Engineer: The site on this polymer-forming cytoskeletal protein, from an Acidobacteriota bacterium, features an aspartate on a strand, and the binder is a nanobody.

Target sequence: MDSNSRAEAPSRLPAGLVVTGEITSDHDLTIDGTFDGQITVPEQHVSISASAKVNAKIIARAVTIAGKVEGSVAAAERVTLASSATVRAHIQTPSIALIEGAQFTGTVDPSRNEAAVHVAKYRQKQA

Starting nanobody: QVQLQESGGGLVQPGGSLRLSCAASGTTVSGKSLGWYRQAPGKERELVASIFSFGSTDYAESVEGRFTISRDNVKNTLYLQMNSLKPEDTAMYYCRDSWSDSWGQGTQVTVSS

In silico complex, binder last:
Amino acid sequence: MDSNSRAEAPSRLPAGLVVTGEITSDHDLTIDGTFDGQITVPEQHVSISASAKVNAKIIARAVTIAGKVEGSVAAAERVTLASSATVRAHIQTPSIALIEGAQFTGTVDPSRNEAAVHVAKYRQKQA
Amino acid sequence: QVQLQESGGGLVQPGGSLRLSCAASGTTVSGKSLGWYRQAPGKERELVASIFSFGSTDYAESVEGRFTISRDNVKNTLYLQMNSLKPEDTAMYYCRDSWSDSWGQGTQVTVSS
């Protein structure tokens, strides 16, 4: 069970930090810096700020993008591209919002969702 | 200075196969995220396949099961194996290194109907 009774600030990868790796977390995640790799947080919200550059496979409950993202994004609930976003990705999500000004090149596929599969497997394990 | 050179494109009949190569210099293909994009005439450049720094991959739905991205760290080369090719796969294919913000010059794949 990754639910938590205390109020939690998001985990944060700060601006200026450059990380290559794999992230898992039971907290929401904010990326201000540069990340290359994989983020797997199927029950959490990932926020990618305007300063961030992320080259990754992202699997999350929801993803909000204000910075640069390249790779793939699977969100079980929603992806939001803010006006400052530059995104080149395959996106799997049942709901996407592109705010005016966002730059998107890629595909959106609501019918197949790797994040929904991950959330289902995670909840079976927790049960 | 990062340079990416694609090769392996050509004319192929539907159902055929091609393997694209992207030779890298000034950078390595190991340990980072790389991708293949394609652009058909009159269309936007789209991501086809990605390989991430720890080896996991992702594919556009239109090519999943038919295309395989891989890399050879010794030859410093990224590959795209394309099987069961269809006319809609006709496009210029580009190798992409997001880390250095670099593109190759492209290699043309034409699948005749």
């Amino acid at each position: 069970m990754d639910s938590n009774s205390r109020a939690e600030a998001p985990s944060r990868l700060p601006a200026g930090l450059v990380v290559t790796g794999e992230i898992t977390s039971d907290h929401d995640l904010t990326i201000d810096g540069t990340f290359d790799g994989q983020i797997t947080v199927p029950e959490q919200h990932v926020s990618i700020s305007a300063s961030a550059k992320v080259n990754a496979k992202i699997i999350a409950r929801a993803v909000t993008i204000a910075g640069k993202v390249e790779g793939s994004v699977a969100a079980a609930e929603r992806v939001t591209l803010a006006s400052s976003a530059t995104v080149r990705a395959h996106i799997q999500t049942p709901s996407i919002a592109l705010i005016e000004g966002a730059q998107f090149t890629g595909t959106v596929d609501p019918s197949r969702n790797e994040a929904a599969v991950h959330v289902a497997k995670y909840r079976q394990k927790q049960a | 200075q990062v340079q990416l050179q694609e090769s392996g494109g050509g004319l192929v009949q539907p159902g055929g196969s091609l393997r694209l190569s992207c030779a890298a210099s000034g950078t390595t293909v190991s340990g980072k995220s790389l991708g293949w994009y394609r652009q058909a005439p009159g269309k936007e450049r789209e991501l086809v396949a990605s390989i991430f720094s720890f080896g996991s991959t992702d594919y556009a739905e239109s090519v999943e099961g038919r295309f395989t991205i891989s890399r050879d760290n010794v030859k410093n080369t990224l590959y795209l194996q394309m099987n069961s090719l269809k006319p809609e796969d006709t496009a210029m294919y580009y190798c992409r290194d997001s880390w250095s913000d670099s593109w190759g010059q492209g290699t043309q794949v034409t699948v005749s109907s």

With residues numbered sequentially along each chain, how do the two meet?

Analyst: All structures and binding changes here are computed predictions, not observations. That aspartate, the target's Asp36, hydrogen-bonds to the binder's Ser33 and Ser53 and lies against its Trp99. The binder's Phe52 and Phe54 rest on the strands, while its Tyr37, Arg96 and Ser98 meet target Glu70.

Engineer: Each round tests a binder change against the running best. Does F52I, in CDR2, raise binding?

Analyst: It doesn't; predicted binding falls sharply. Phe52 lies across target Ala56, Lys57 and Gly71, whereas the isoleucine variant finds no reliable pose. A flat ring probably covers these small residues better than a branched chain can.

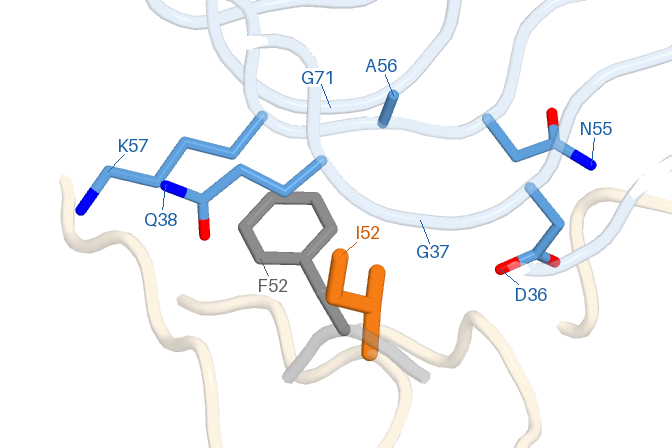
F52I overlaid on the earlier pose near target Ala56, Lys57 and Gly71, with the old side chain gray, the new one orange and target residues blue. Here and below, any dashes link polar atoms that lie close in one sampled model; the text follows the consensus of the predictions, so the two can differ.

Engineer: Is the D58V variant, also in CDR2, a weaker or stronger partner?

Analyst: Much weaker, the prediction says. Asp58 touches target Ser72 and sits near the like-charged Glu114. Valine removes that possible repulsion, yet the complex has no dependable arrangement, suggesting that this spot prefers a polar group.

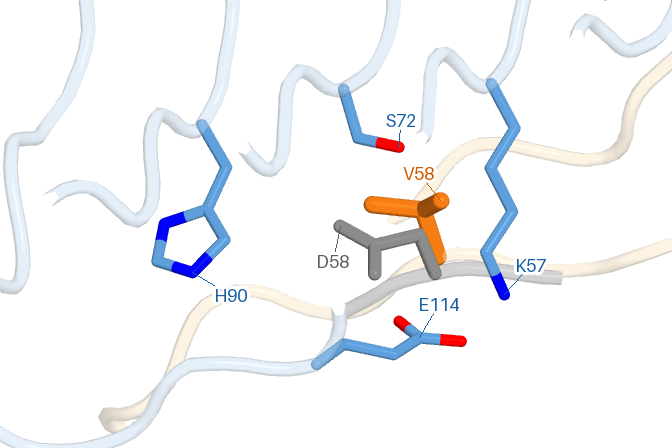
D58V overlaid on the earlier pose near target Ser72, His90 and Glu114.

Engineer: With R96F in CDR3, would the binder hold on more firmly?

Analyst: No, less firmly, as modelled. Arg96 forms a salt bridge with target Glu70, though target Arg88 is close. Phenylalanine merely leans on Glu70. New contacts from binder Phe54 to target Thr20 and binder Ser98 to target Asn55 apparently cannot replace the charge pair.

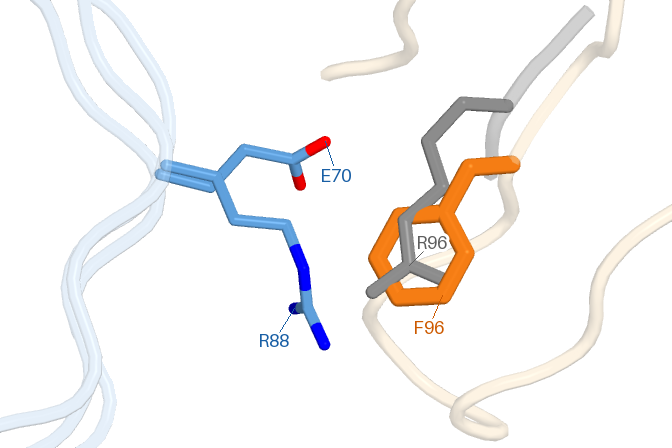
R96F with target Glu70 and Arg88.

Engineer: What does G31I, in CDR1, do to binding?

Analyst: Predicted binding weakens. Gly31 grazes target Thr20, and isoleucine makes no lasting contact. The binder's Phe52 and Phe54 gain some packing, but Phe54 leaves target Glu22 and binder Ser33 loses its bond to the backbone of target Asn55. The loop may need glycine's flexibility.

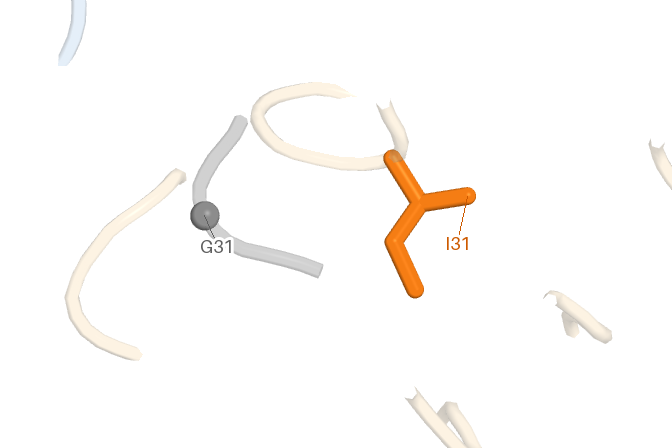
G31I with the old binder overlaid on the new pose and no target residue close enough to draw.

Engineer: Does D58Y raise binding?

Analyst: It doesn't; the computed loss is large. Aspartate's contact with target Ser72 gives way to no trustworthy pose at all. Tyrosine can hydrogen-bond, but like valine it lacks the short, charged side chain that may suit this spot.

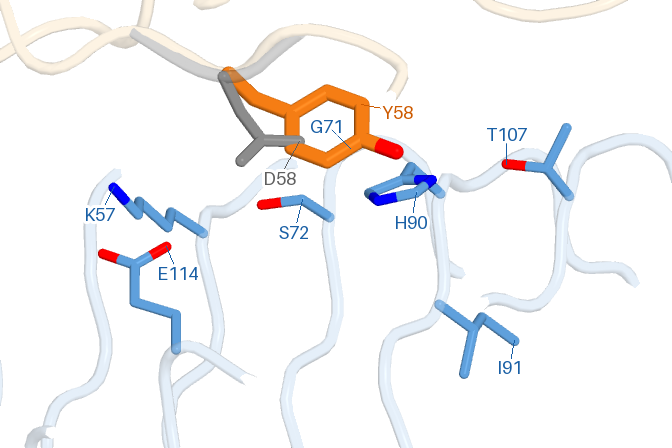
D58Y overlaid on the earlier pose near target Ser72, His90 and Glu114.

Engineer: Is the L34M variant, in CDR1, a weaker or stronger partner?

Analyst: Stronger, by prediction, so L34M enters the running best. Neither leucine nor methionine touches the target consistently, and the contacts don't explain the gain. An effect on the nanobody's internal packing is possible.

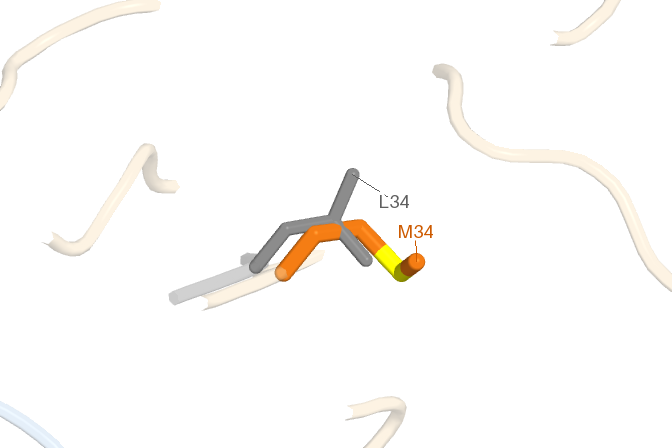
L34M, with no target residue close enough to draw.

Engineer: Would F54L, in CDR2, give a firmer hold?

Analyst: Yes, a firmer one is expected, and the change is kept. In the running best, Phe54 rests only on target Gly21, while leucine reaches Glu22 too. Binder Asp58 also gains a hydrogen bond to target His90. The smaller hydrophobic side chain may fit this patch more comfortably.

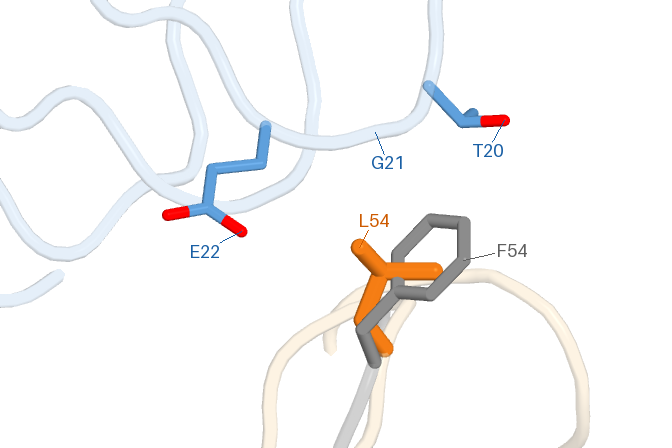
F54L with target Thr20, Gly21 and Glu22.

Engineer: What is the consequence of S53N, next door?

Analyst: Modelled binding becomes far weaker. Ser53 nestles against target Asp36 and hydrogen-bonds to its backbone; asparagine touches Gly21 instead. The binder's Phe52, Leu54 and Trp99 also lose contacts, with target Asn55, Gly21 and Lys53 respectively. The space probably admits only a very small side chain.

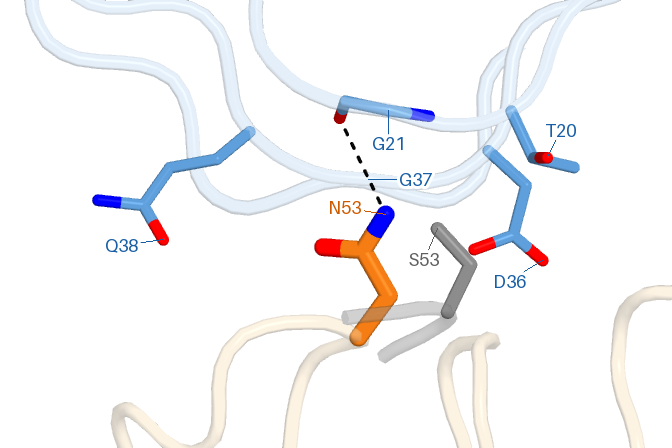
S53N with target Thr20, Gly21 and Asp36.

Engineer: Does D58N raise binding?

Analyst: It doesn't; it lowers predicted binding. Both residues touch target Ser72 and hydrogen-bond to His90, so the contacts offer no explanation. Since valine, tyrosine and the similarly shaped asparagine all fare worse, the negative charge itself may matter.

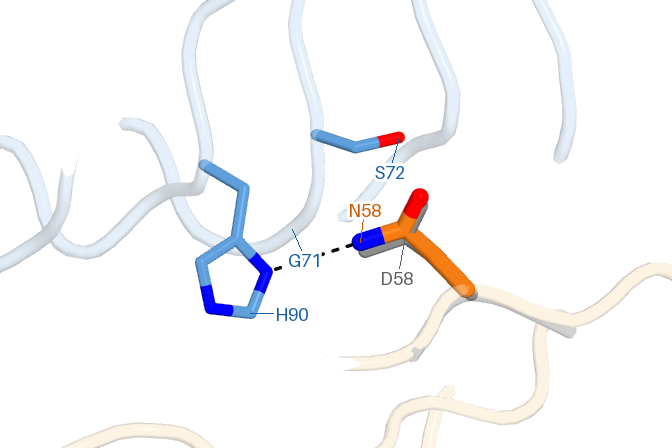
D58N with target Gly71, Ser72 and His90.

Engineer: Is the S56Q variant, in CDR2, weaker or stronger?

Analyst: Apparently neither, in the prediction, so serine stays. Ser56 only brushes target Gln38 and Lys57, while glutamine settles against Gly37 and Gln38. Binder Ser33 gains packing with target Asn55, but binder Leu54 loses target Glu22, and these shifts may cancel.

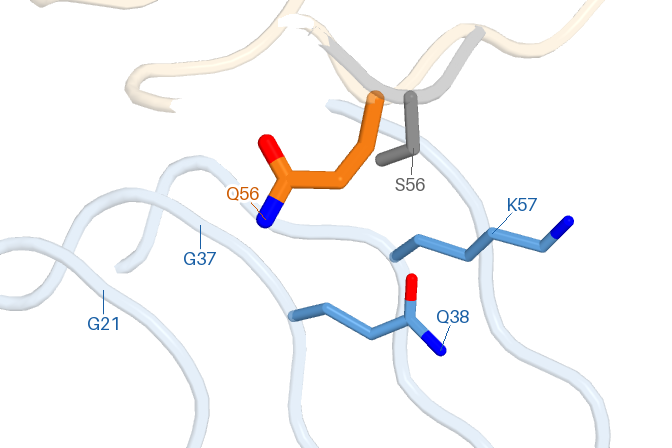
S56Q with target Gly37, Gln38 and Lys57.

Engineer: With S33N in CDR1, would the binder hold on more firmly?

Analyst: No, far less firmly, as computed. Ser33 bonds to target Asp36 through both backbone and side chain, and to the backbone of Asn55. Asparagine keeps only the backbone bond to Asp36 and just presses against Asn55. Binder Phe52 also loses target Asn55, and binder Leu47 loses target His90. A short hydroxyl seems suited to bridging these strands.

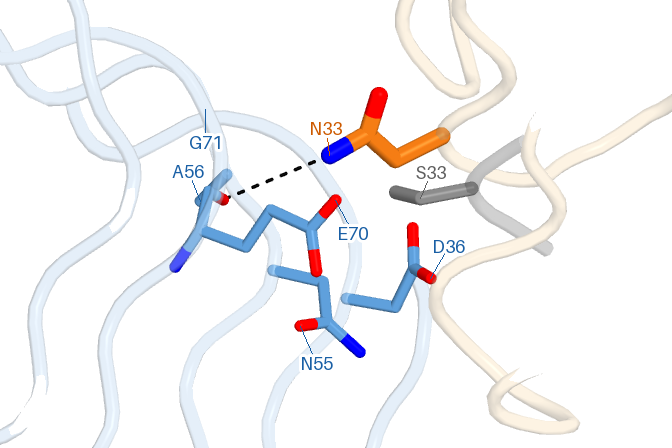
S33N with target Asp36, Asn55 and Ala56.

Engineer: What does S56N do to binding?

Analyst: Predicted binding strengthens, and S56N joins the running best. Serine's glancing contacts become a hydrogen bond to target Gln38, although the binder's Leu47 and Asp58 let go of target His90. Asparagine may present its amide at a better distance than the longer glutamine does.

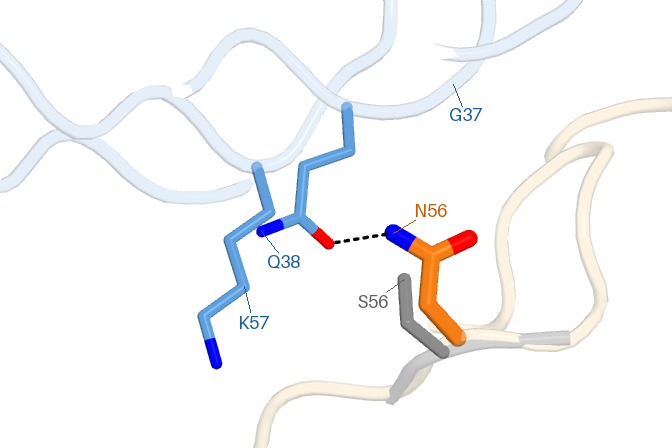
S56N with target Gly37, Gln38 and Lys57.

Engineer: Does S53Y raise binding?

Analyst: It doesn't; expected binding drops steeply. In the running best, Ser53 tucks against target Thr20 and Asp36, bonding to the aspartate's side chain and backbone. With tyrosine there is no convincing pose. Its hydroxyl sits on a ring that presumably cannot fit there.

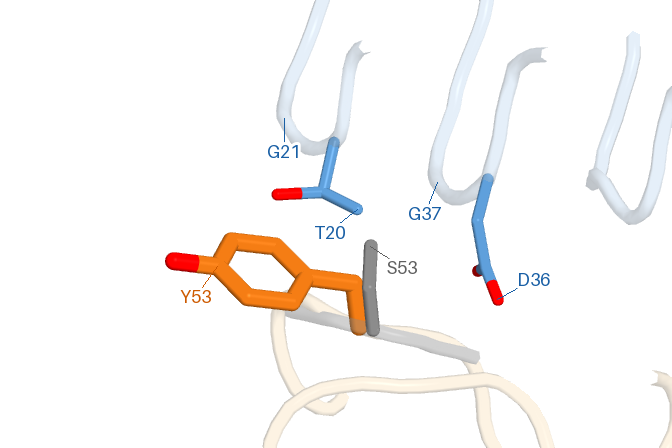
S53Y with target Thr20, Gly21, Asp36 and Gly37.

Engineer: Is the S98A variant, in CDR3, a weaker or stronger partner?

Analyst: Neither, by prediction, and it is not carried forward. Ser98's backbone bond to target Lys53 gives way to alanine packing against Glu70, while the binder's Leu47 and Asp58 regain target His90. The hydroxyl looks dispensable here.

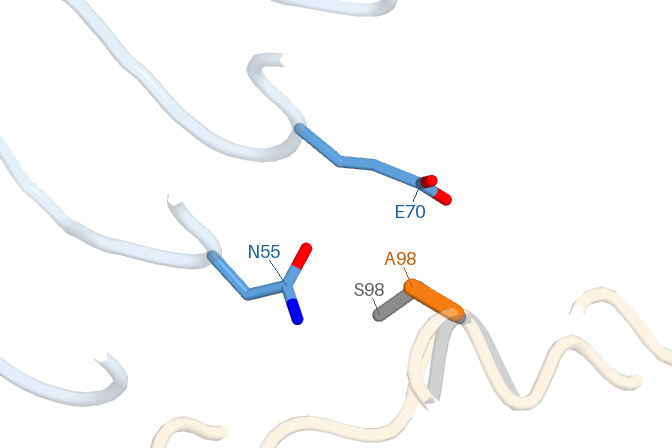
S98A with target Asn55 and Glu70.

Engineer: Would F52Q give a firmer hold?

Analyst: No, the modelled hold is much looser. Phe52 now spans target Gly37, Asn55, Ala56, Lys57 and Gly71, but glutamine only skims Gly37. Binder Ser53 also loses its packing with target Asp36, and binder Asp58 swaps packing for a hydrogen bond at target Ser72. A flexible polar chain seems a poor substitute for the ring.

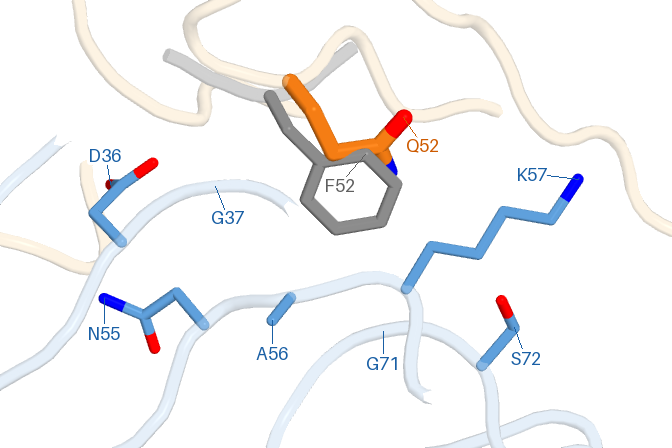
F52Q with target Gly37, Asn55, Ala56, Lys57 and Gly71.

Engineer: What consequence does S50N, in CDR2, have?

Analyst: Computed binding becomes weaker. Both residues make only faint contact with target Gly71. Binder Leu47, in the framework, loses its packing on that glycine, and binder Asp58 trades packing for a hydrogen bond at target Ser72. The larger side chain may disturb its neighbours.

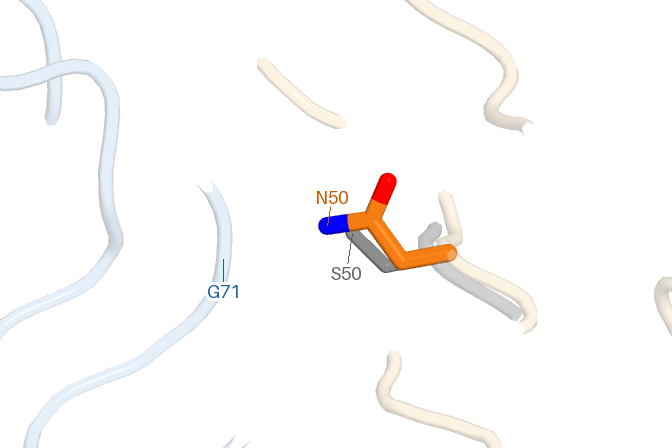
S50N with target Gly71.

Engineer: Does S53T raise binding?

Analyst: It doesn't; the predicted drop is large. Threonine still touches target Thr20 and hydrogen-bonds to Asp36, but loses serine's packing and backbone-mediated bonds with that aspartate. Binder Phe52 comes off target Gly71, though binder Leu47 regains target His90. Taken with asparagine and tyrosine, this suggests even an extra methyl is too much.

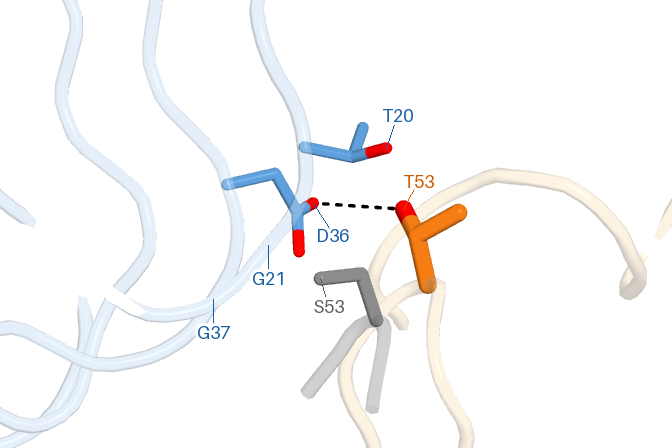
S53T with target Thr20, Gly21, Asp36 and Gly37.

Engineer: Is the F52V variant a weaker or stronger partner?

Analyst: Far weaker, according to the prediction. Valine reaches target Gly37 and Ala56 but gives up the ring's contacts with Asn55, Lys57 and Gly71. The binder's Asn56 and Thr57 gain contacts while its Leu47 and Leu54 lose some. As with isoleucine, being hydrophobic seems insufficient without the ring's breadth.

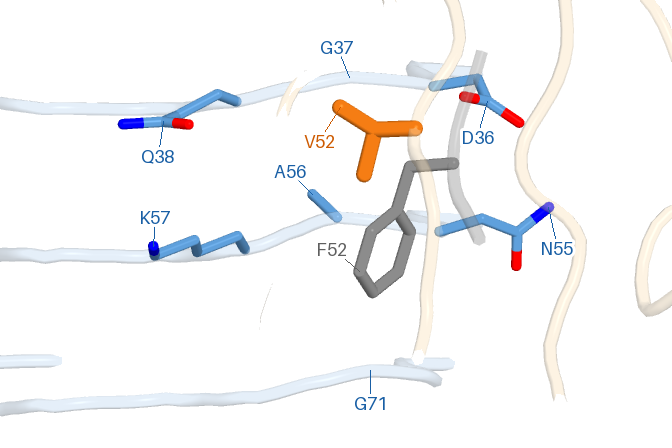
F52V with target Gly37, Asn55, Ala56, Lys57 and Gly71.

Engineer: With N56T, would the binder hold on more firmly?

Analyst: No, less firmly, as modelled. Both side chains hydrogen-bond to target Gln38, so the contacts don't account for the loss. That bond alone evidently isn't the whole of asparagine's advantage.

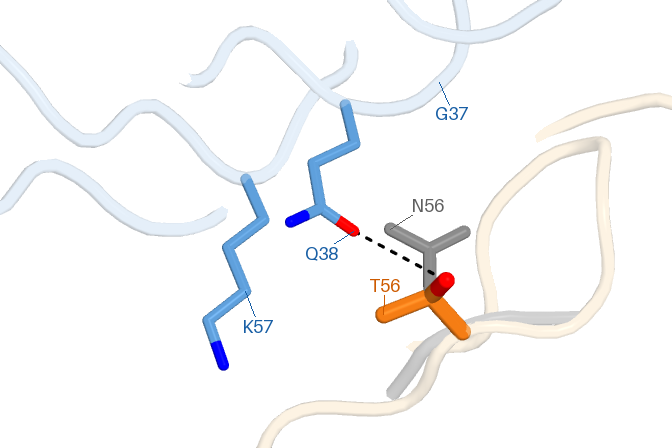
N56T with target Gly37, Gln38 and Lys57.

Engineer: Which design comes out best overall?

Analyst: The one carrying L34M, F54L and S56N. Its predicted binding is far better than the starting nanobody's, and its interface is modelled with confidence.

Final sequence: QVQLQESGGGLVQPGGSLRLSCAASGTTVSGKSMGWYRQAPGKERELVASIFSLGNTDYAESVEGRFTISRDNVKNTLYLQMNSLKPEDTAMYYCRDSWSDSWGQGTQVTVSS

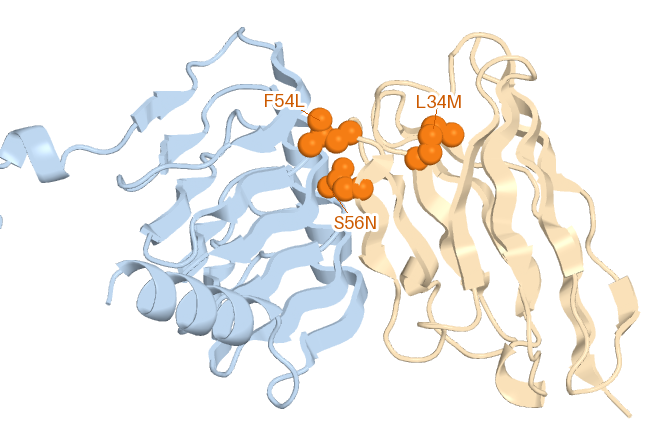
The whole final complex, with the target pale blue, the binder pale orange and the side chains changed from the start as orange spheres.

Engineer: So what does this target want from a binder?

Analyst: The predictions favor small hydroxyls around target Asp36, supplied by binder Ser33 and Ser53, and a broad aromatic ring at binder position 52, covering target Gly37, Asn55, Ala56, Lys57 and Gly71. They also favor binder Arg96 paired with target Glu70, and aspartate at binder position 58, beside target Ser72. The binder's Trp99 and Tyr37 contribute contacts, but no round tests them.

Around that core, the predictions prefer binder Leu54 against target Gly21 and Glu22, binder Asn56 facing target Gln38, and binder Met34, which has no steady target contact. Binder position 98 accepts serine or alanine.

They argue against enlarging the binder's Gly31, Ser33, Ser50 or Ser53, replacing its Phe52 with a branched or polar chain, or neutralizing its Asp58 or Arg96, even though each has a like charge nearby in some poses. An added contact does not by itself improve predicted binding, particularly when the fit around target Asp36 or binder Phe52 suffers.